# Fitting a helical minibinder to the hemoglobin-like protein YjbI

This site on YjbI, a hemoglobin-like protein from Hyphomicrobiales, combines oily and polar chemistry. Its helices present leucines and aromatic rings, while arginines, lysines and loop backbone lie close by. A binder has to cover the nonpolar surface without stranding polar groups away from water or a partner.

Target sequence: MNEVVQKGRSLYHELGGEEAIRRLVDIFYDIVEQDEDAAELHLLHRRGHGVAHSREEQFNYLCGFFGGPSYYVQKHGHSRLKEIHEHVAIGPELRDLWLKCMRQAVDKAELPERLQDLILRHFTFAAETTRNRE

Starting 73-residue binder: MSEDERYEEEFARLREELYELVDEYADDDPILFLLIEVNFYTFMVMNLTGNARITVEFLRRALRVVYEVIRRR

Structure prediction before any mutation:
């Protein structure tokens, strides 16, 4: 049996592709909806377009974020995190809450263990770029 | 072709070159992780600046360093 080597591999493919990203996002938003400690983040999403909309948008964004299909850019014309979040007050506490929820989601999403610390560091960098309050 | 379109085309070309390196070094974890970091920070430079010229210059420099690292192995 000959092994087929995929060309153009990216972090997206190393993580498990679209299915892995979908699983991560679903777990993340289940935590946001159900965990009492995430109530501020849950409320923020409810005041926006709702959690179901946010699941779709986050999935679209993260596919491109990890080097996969640029679904978010296809839909919105850009993927600039600061511009996307300019209407929302994001201080250190909200940033850290998002990261806490995402760390829990990464822990549960059955992603390759060797990649978990790397993607959490990337999420930490990206989340800080959205912070617009002291 | 405008200057912006020229840089967008060059960005696409350099990104394809980066992905070929990822493919080539998929079984060499130190180099693979270096390439993944280059890809991530290239994404963030474009995200933060919205500027293809700046992003192209970053990626050119990053790839030059990657090739030097590989050569010294």
């Amino acid at each position: 049996m000959n092994e087929v080597v995929q060309k153009g591999r990216s972090l997206y493919h190393e993580l498990g592709g679209e299915e892995a990203i979908r699983r991560l996002v679903d777990i993340f938003y289940d935590i946001v909806e159900q965990d009492e400690d995430a109530a501020e983040l849950h409320l923020l999403h409810r005041r926006g377009h709702g959690v179901a909309h946010s699941r779709e948008e986050q999935f679209n964004y993260l596919c491109g974020f990890f080097g996969g299909p640029s679904y978010y850019v296809q839909k919105h014309g850009h993927s600039r995190l600061k511009e996307i979040h300019e209407h929302v007050a994001i201080g250190p506490e909200l940033r850290d809450l998002w990261l806490k929820c995402m760390r829990q989601a990464v822990d549960k999403a059955e992603l390759p263990e060797r990649l978990q610390d790397l993607i959490l560091r990337h999420f930490t960098f990206a989340a800080e770029t959205t912070r617009n309050r002291e | 072709m405008s200057e912006d379109e020229r840089y967008e085309e060059e960005f696409a070309r350099l990104r394809e070159e980066l992905y070929e390196l990822v493919d080539e070094y998929a079984d060499d974890d130190p180099i693979l992780f270096l390439l993944i970091e280059v890809n991530f920070y290239t994404f963030m430079v474009m995200n933060l600046t919205g500027n293809a010229r700046i992003t192209v210059e970053f990626l050119r420099r990053a790839l030059r360093v990657v090739y030097e690292v590989i050569r010294r192995r």

Every structure and outcome described here was predicted by computer, and none was measured. Each mutant was made from the running best, initially the starting binder, and compared with it. Mutated residues always belonged to the binder.

## L32M and F43W

In the binder's second helix, Leu32 grazed target Arg114, while Phe43 rested against target Tyr61 and Phe65. Together the mutations were predicted to be severely damaging, and they were dropped. No reliable binding arrangement emerged. Tryptophan may have been too bulky here, but its effect could not be separated from that of the methionine.

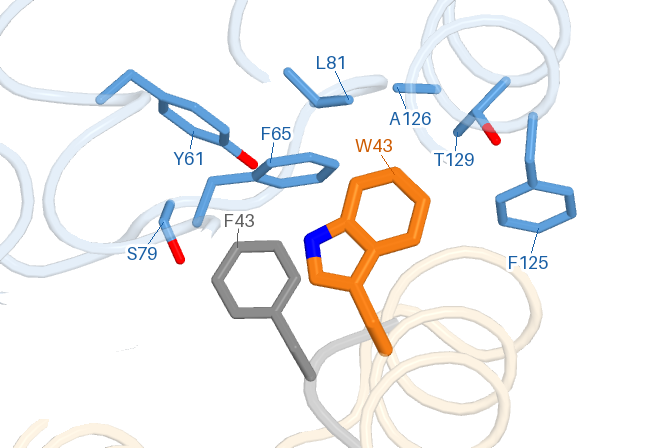
F43W is shown near target Tyr61 and Phe65, with the old side chain gray, the new one orange and target residues blue. Throughout, dashed lines are the polar contacts of just the one model drawn; the description keeps to bonds found in a majority of the models.

## F40Y and M46E

Phe40, midway along the second helix, nestled among target Phe65, His122 and Phe125, and Met46 brushed target Arg80. This mutant greatly underperformed in silico and could not be placed with confidence. Burying a tyrosine hydroxyl without a partner could have been costly, although the added charge at position 46 may also have mattered.

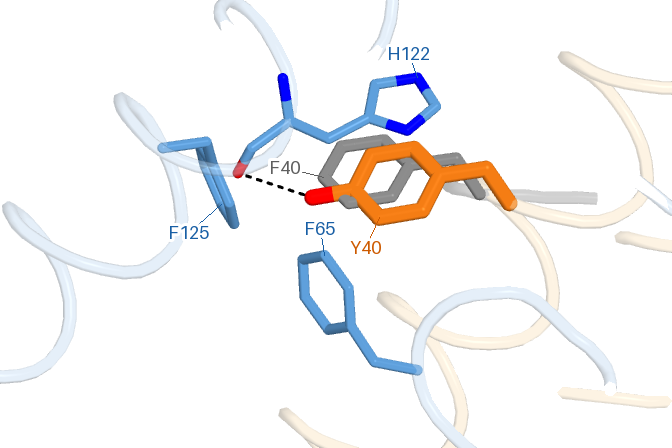
F40Y is shown with target Phe65, His122 and Phe125.

## F40L

Here leucine replaced the ring lying against target Phe65, His122 and Phe125, with no other change. The mutation was predicted to weaken binding sharply. There was no trustworthy complex to inspect, but since leucine is also hydrophobic, the size or flat shape of phenylalanine probably mattered.

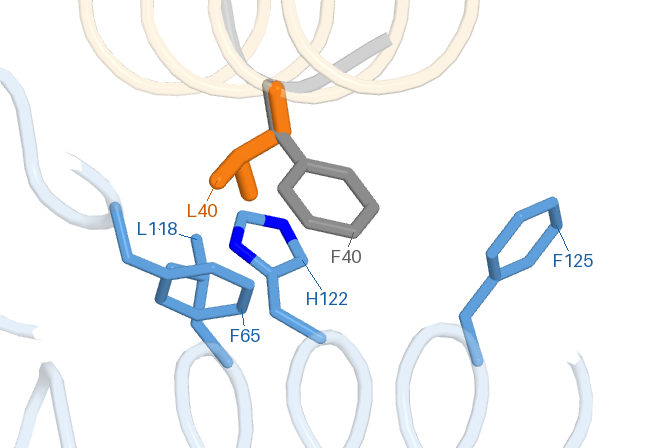
F40L is overlaid on the earlier design's pose, beside target Phe65, Leu118, His122 and Phe125.

## D29S and T49V

At opposite ends of the second helix, Asp29 lightly touched target Arg114 and Thr49 had no consistent partner. The pair was predicted to be highly damaging, so the starting binder remained the running best. The mutant's placement was uncertain, and the sparse original contacts did not explain so large a loss.

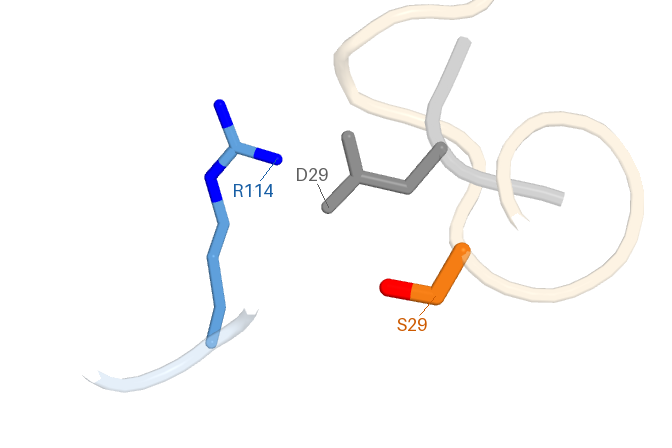
D29S is shown beside target Arg114.

## Y19K and E37D

Tyr19, in the first helix, skimmed target Gly8, Arg9, Ser10 and Gly67. Glu37, in the second, formed a salt bridge with target Arg121 and a hydrogen bond to target His122. The mutant outperformed the starting binder in silico by a wide margin and became the running best, carrying both mutations forward.

Lys19 settled against target Gly8 and Arg9, making a backbone-to-backbone hydrogen bond with the latter, although binder Ala26 lost contact with that arginine. Asp37 kept both polar interactions with a shorter side chain. A closer fit to the loop or a less flexible acid might have helped, but neither mutation was tested alone.

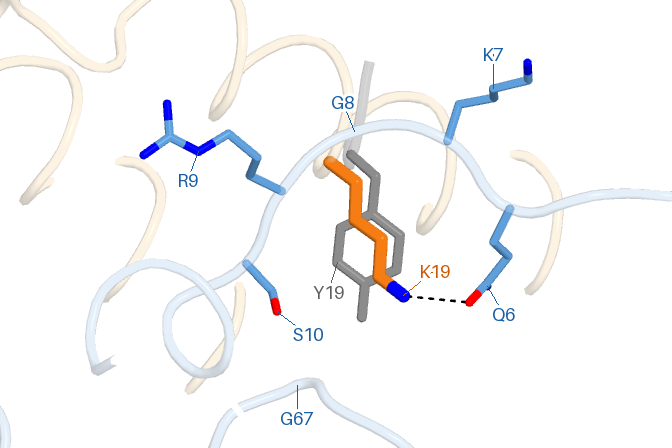
Y19K is shown with target Gly8, Arg9, Ser10 and Gly67.

## E16W and F40L

Glu16, in the first helix, only just reached target Lys7, while Phe40 still lay among target Phe65, His122 and Phe125. Binding was predicted to weaken greatly, and the mutant was discarded. No dependable complex emerged. F40L had already been damaging alone, making it the likelier cause.

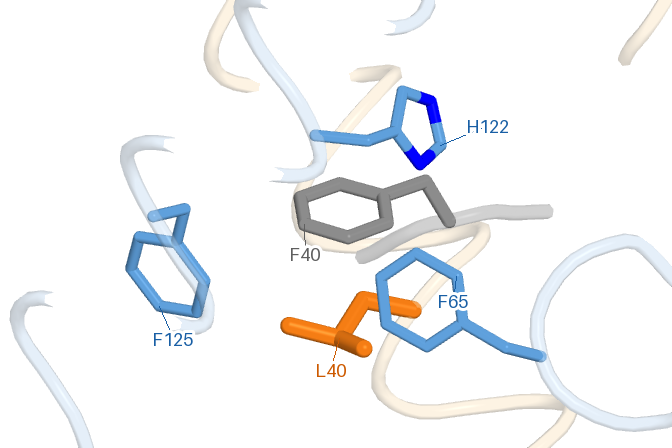
F40L is shown among target Phe65, His122 and Phe125.

## F40L and L48F

The same replacement of Phe40 was paired with an enlargement of Leu48, which touched target Thr129 from late in the second helix. This combination underperformed badly in silico and left the binder's position unresolved. A ring added at position 48 apparently could not make up for the one removed at 40.

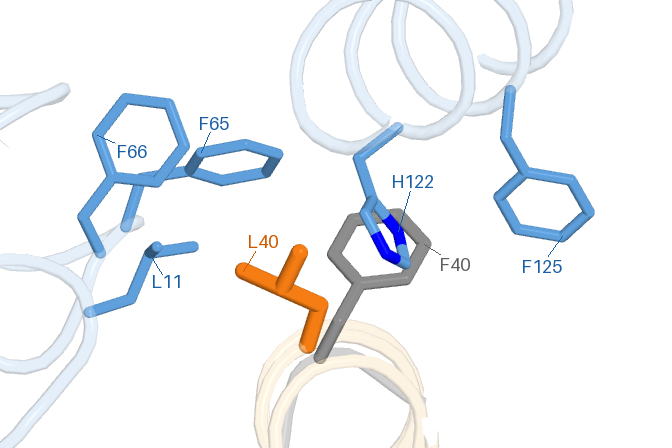
F40L is shown with target Leu11, Phe65, His122 and Phe125.

## I36F

Ile36, in the second helix, leaned on target Leu11 and Leu118. Phenylalanine was predicted to be advantageous and was kept in the new running best.

The ring retained both contacts and also reached target Ser10, Glu14 and Leu115. Binder Met44 gained contact with target Ala126 and Thr129, and binder Asn47 with target Leu81, while binder Lys19 lost its backbone hydrogen bond. The larger side chain probably filled space that isoleucine had left open.

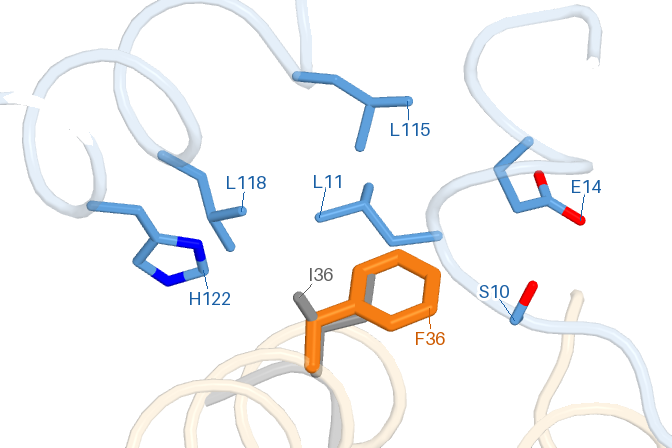
I36F is shown with target Ser10, Leu11, Glu14, Leu115 and Leu118.

## D37H and F43W

Asp37 paired with target Arg121 and His122, and Phe43 lay against target Tyr61 and Phe65. The mutant underperformed in silico and was set aside. His37 kept a hydrogen bond to target His122 and touched target Leu118, but the salt bridge disappeared. Trp43 retained both aromatic partners. The lost charge was a plausible cause, though the larger ring could have contributed.

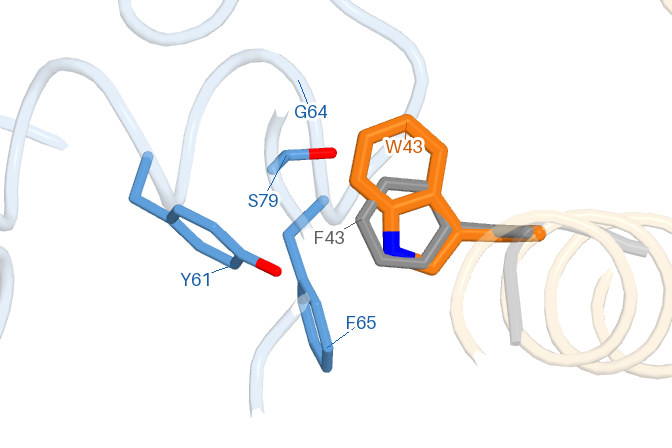
F43W is shown with target Tyr61, Gly64, Phe65 and Ser79.

## V22D

Val22, in the first helix, rested on target Arg9. Aspartate was predicted to be tolerated, with essentially no change, and the running best kept valine. Asp22 still touched the arginine, and binder Ala26 and Leu48 gained contacts, but binder Asp23 lost a salt bridge to target Arg9. These changes may have cancelled out.

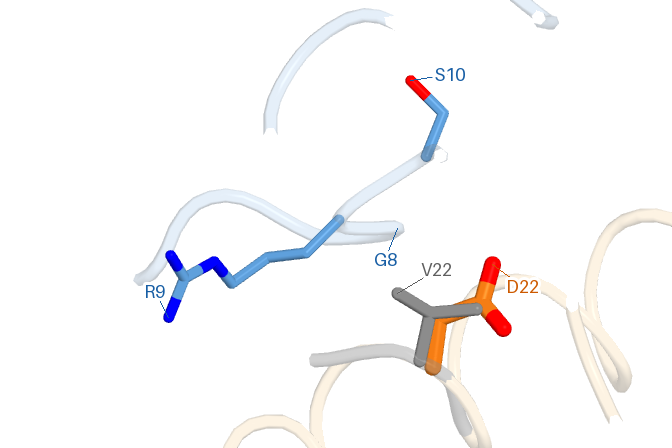
V22D is shown near target Gly8, Arg9 and Ser10.

## F33I and D37I

Phe33, in the second helix, covered target Arg114, Leu115 and Leu118, one turn from the bonds that Asp37 made with target Arg121 and His122. Two isoleucines were predicted to weaken binding severely. Neither held a consistent contact, and the binder shifted. Short, branched side chains probably replaced neither the ring's reach nor the acid's charge, though their separate costs were unknown.

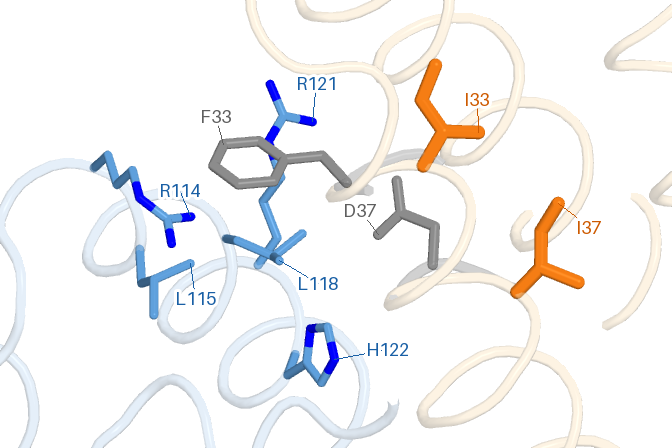
F33I and D37I are shown with target Arg114, Leu115, Leu118, Arg121 and His122.

## K19Q and V22R

On the first helix, Lys19 touched target Gly8 and Val22 touched target Arg9. The pair was predicted to strengthen binding, and both mutations passed into the running best.

Both contacts persisted, and Arg22 added a hydrogen bond to the backbone of target Arg9. Binder Ala26 and Leu48 gained contact with target Arg9 and Lys82 respectively, while binder Asp23 lost its salt bridge and binder Asn47 its packing against target Leu81. Reaching the backbone may explain how one arginine suited a place beside another, but Gln19 could share the credit.

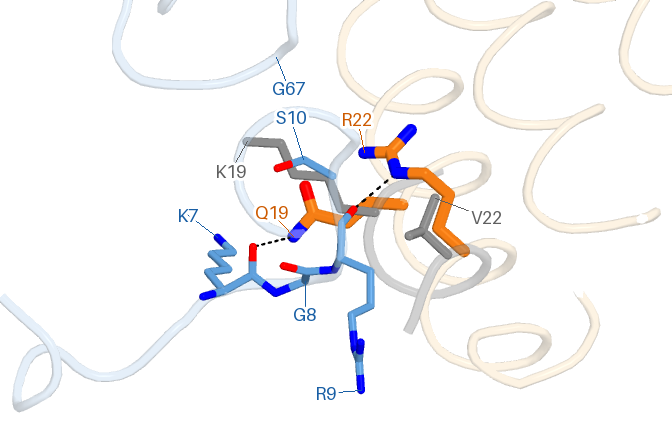
K19Q and V22R are shown with target Lys7, Gly8, Arg9 and Ser10.

## Y41F

Tyr41, in the second helix, lay against target Phe125. Removing its hydroxyl was predicted to be tolerated without clear benefit, so tyrosine stayed. Phe41 made the same contact, suggesting that the hydroxyl contributed little.

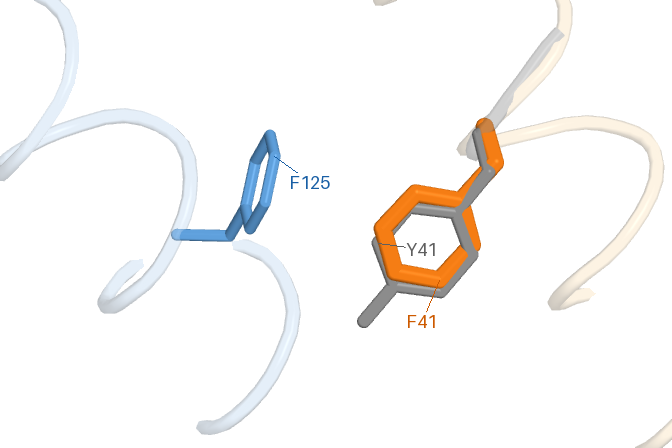
Y41F is shown beside target Phe125.

## F36M and F40S

Phe36 contacted target Ser10, Leu11, Glu14 and Leu118, and Phe40 contacted target Phe65, His122 and Phe125. Replacing both rings was predicted to be very damaging. The binder adopted a different pose, with Met36 against target Phe65, Leu81, Phe125, Ala126 and Thr129, and Ser40 making a backbone hydrogen bond to target Glu83. The rings had probably helped fix the helix's position.

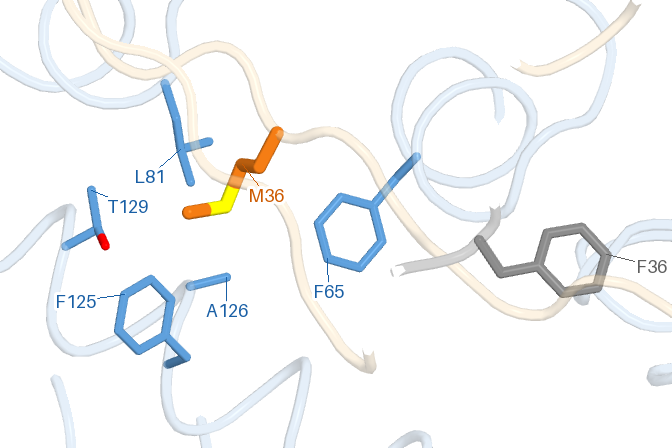
F36M is shown near target Phe65, Leu81 and Phe125, with the old binder overlaid on the new pose.

## F36Y

This mutation added a hydroxyl to the ring touching target Ser10, Leu11, Glu14 and Leu118. In silico the mutant roughly matched the running best, and it was not adopted. Tyr36 kept those contacts and hydrogen-bonded to target Glu14. The new bond may only have repaid the cost of taking both groups away from water.

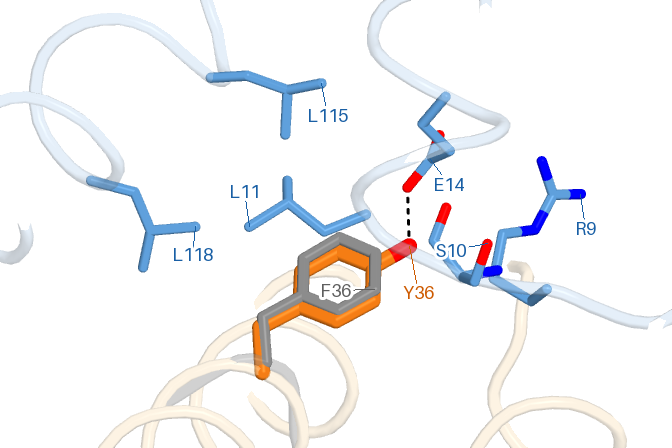
F36Y is shown with target Ser10, Leu11, Glu14 and Leu118.

## D37K and N47W

Asp37 engaged target Arg121 and His122. Further along the second helix, Asn47 touched target Arg80 and hydrogen-bonded to target Tyr61 and the backbone of target Ser79 and Leu81. The mutant underperformed heavily in silico, with no credible placement. Lysine may have been repelled by the target's arginine, and tryptophan was unlikely to reproduce the small amide's bonds; either could have sufficed.

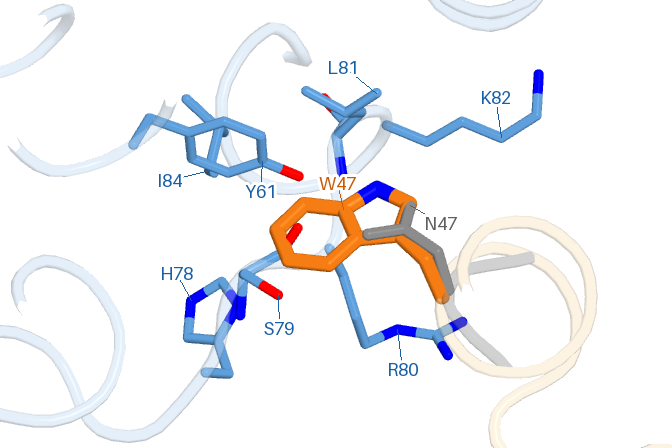
N47W is overlaid on the earlier design's pose, near target Tyr61, Ser79, Arg80 and Leu81.

## F33Y and M44L

Phe33 lay across target Arg114, Leu115 and Leu118, while Met44, on the same helix, reached target Phe125, Ala126 and Thr129. Together the mutations were predicted to weaken binding greatly.

Tyr33 kept its contacts and added a hydrogen bond to target Arg114, but Leu44 missed target Ala126. Binder Asn47 traded its bond with target Tyr61 for one with target Ser79, and the first helix lost contacts with target Gly8 and Arg9. Either mutation might have subtly reseated the binder.

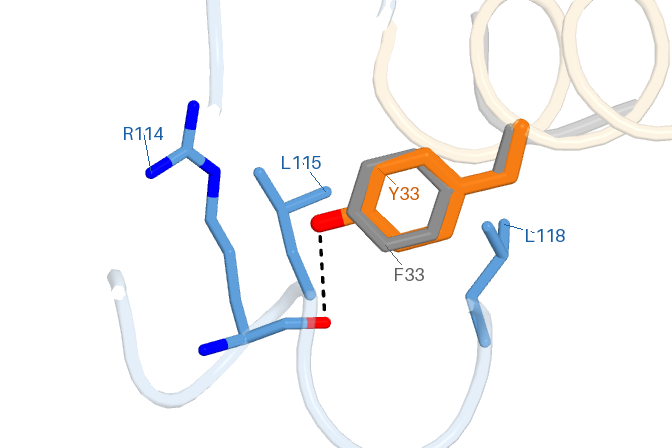
F33Y is shown with target Arg114, Leu115 and Leu118.

## D37Q

A longer, neutral amide replaced the acid that bonded to target Arg121 and His122. The change was predicted to be strongly damaging and was not kept. Gln37 lost both interactions and rested on target Leu118, while binder Phe33, Met44 and Leu48 each lost some packing. This single mutation supported the inference that the position favored a negative charge.

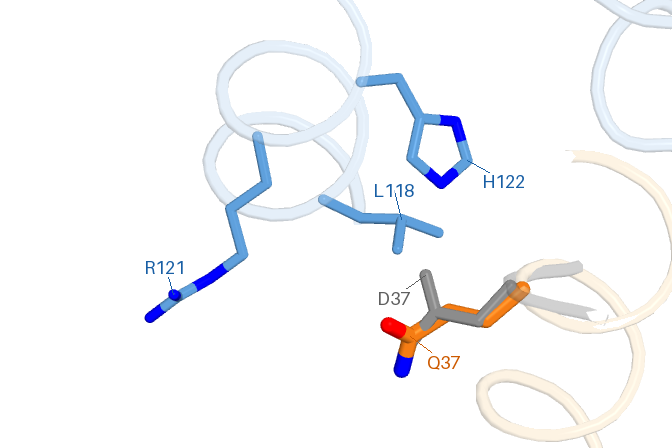
D37Q is shown with target Leu118, Arg121 and His122.

## The overall best: Y19Q, V22R, I36F and E37D

The highest-ranked design came from the K19Q and V22R mutant, and it far outperformed the starting binder in silico.

Final sequence: MSEDERYEEEFARLREELQELRDEYADDDPILFLLFDVNFYTFMVMNLTGNARITVEFLRRALRVVYEVIRRR

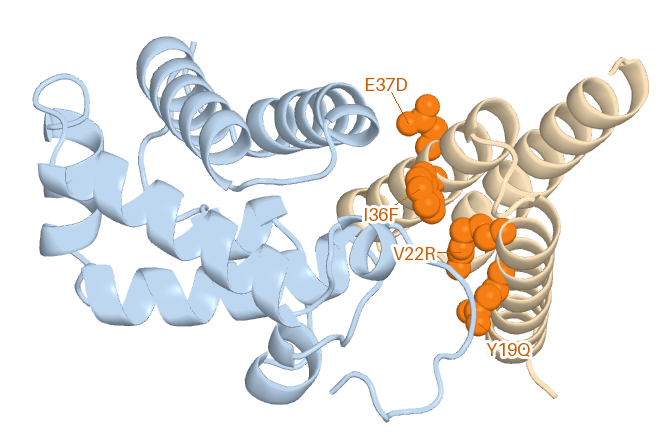
The final complex is shown with the target pale blue, the binder pale orange and side chains that differ from the start as orange spheres.

## What this target wants from a binder

The predictions favored a hydrophobic face on the binder's second helix. Phe40 sat among target Phe65, His122 and Phe125, flanked by binder Tyr41, Phe43, Met44 and Leu48. Binder Phe33 and Phe36 covered the target's leucine patch. Either phenylalanine or tyrosine suited positions 36 and 41.

Around that face, they favored matched polar groups: an acid at binder position 37 for target Arg121 and His122, and asparagine at 47 for target Tyr61 and the nearby loop backbone. The first helix was more permissive, with Gln19 and Arg22 the best combination tried against target Gly8 and Arg9.

The predictions argued most directly against replacing the ring at 40 with leucine or removing the charge at 37. Changes at 33, 43, 44, 47 and 48 fared poorly only in pairs, so the case against each was less certain. An extra hydrogen bond was not in itself enough to improve predicted binding.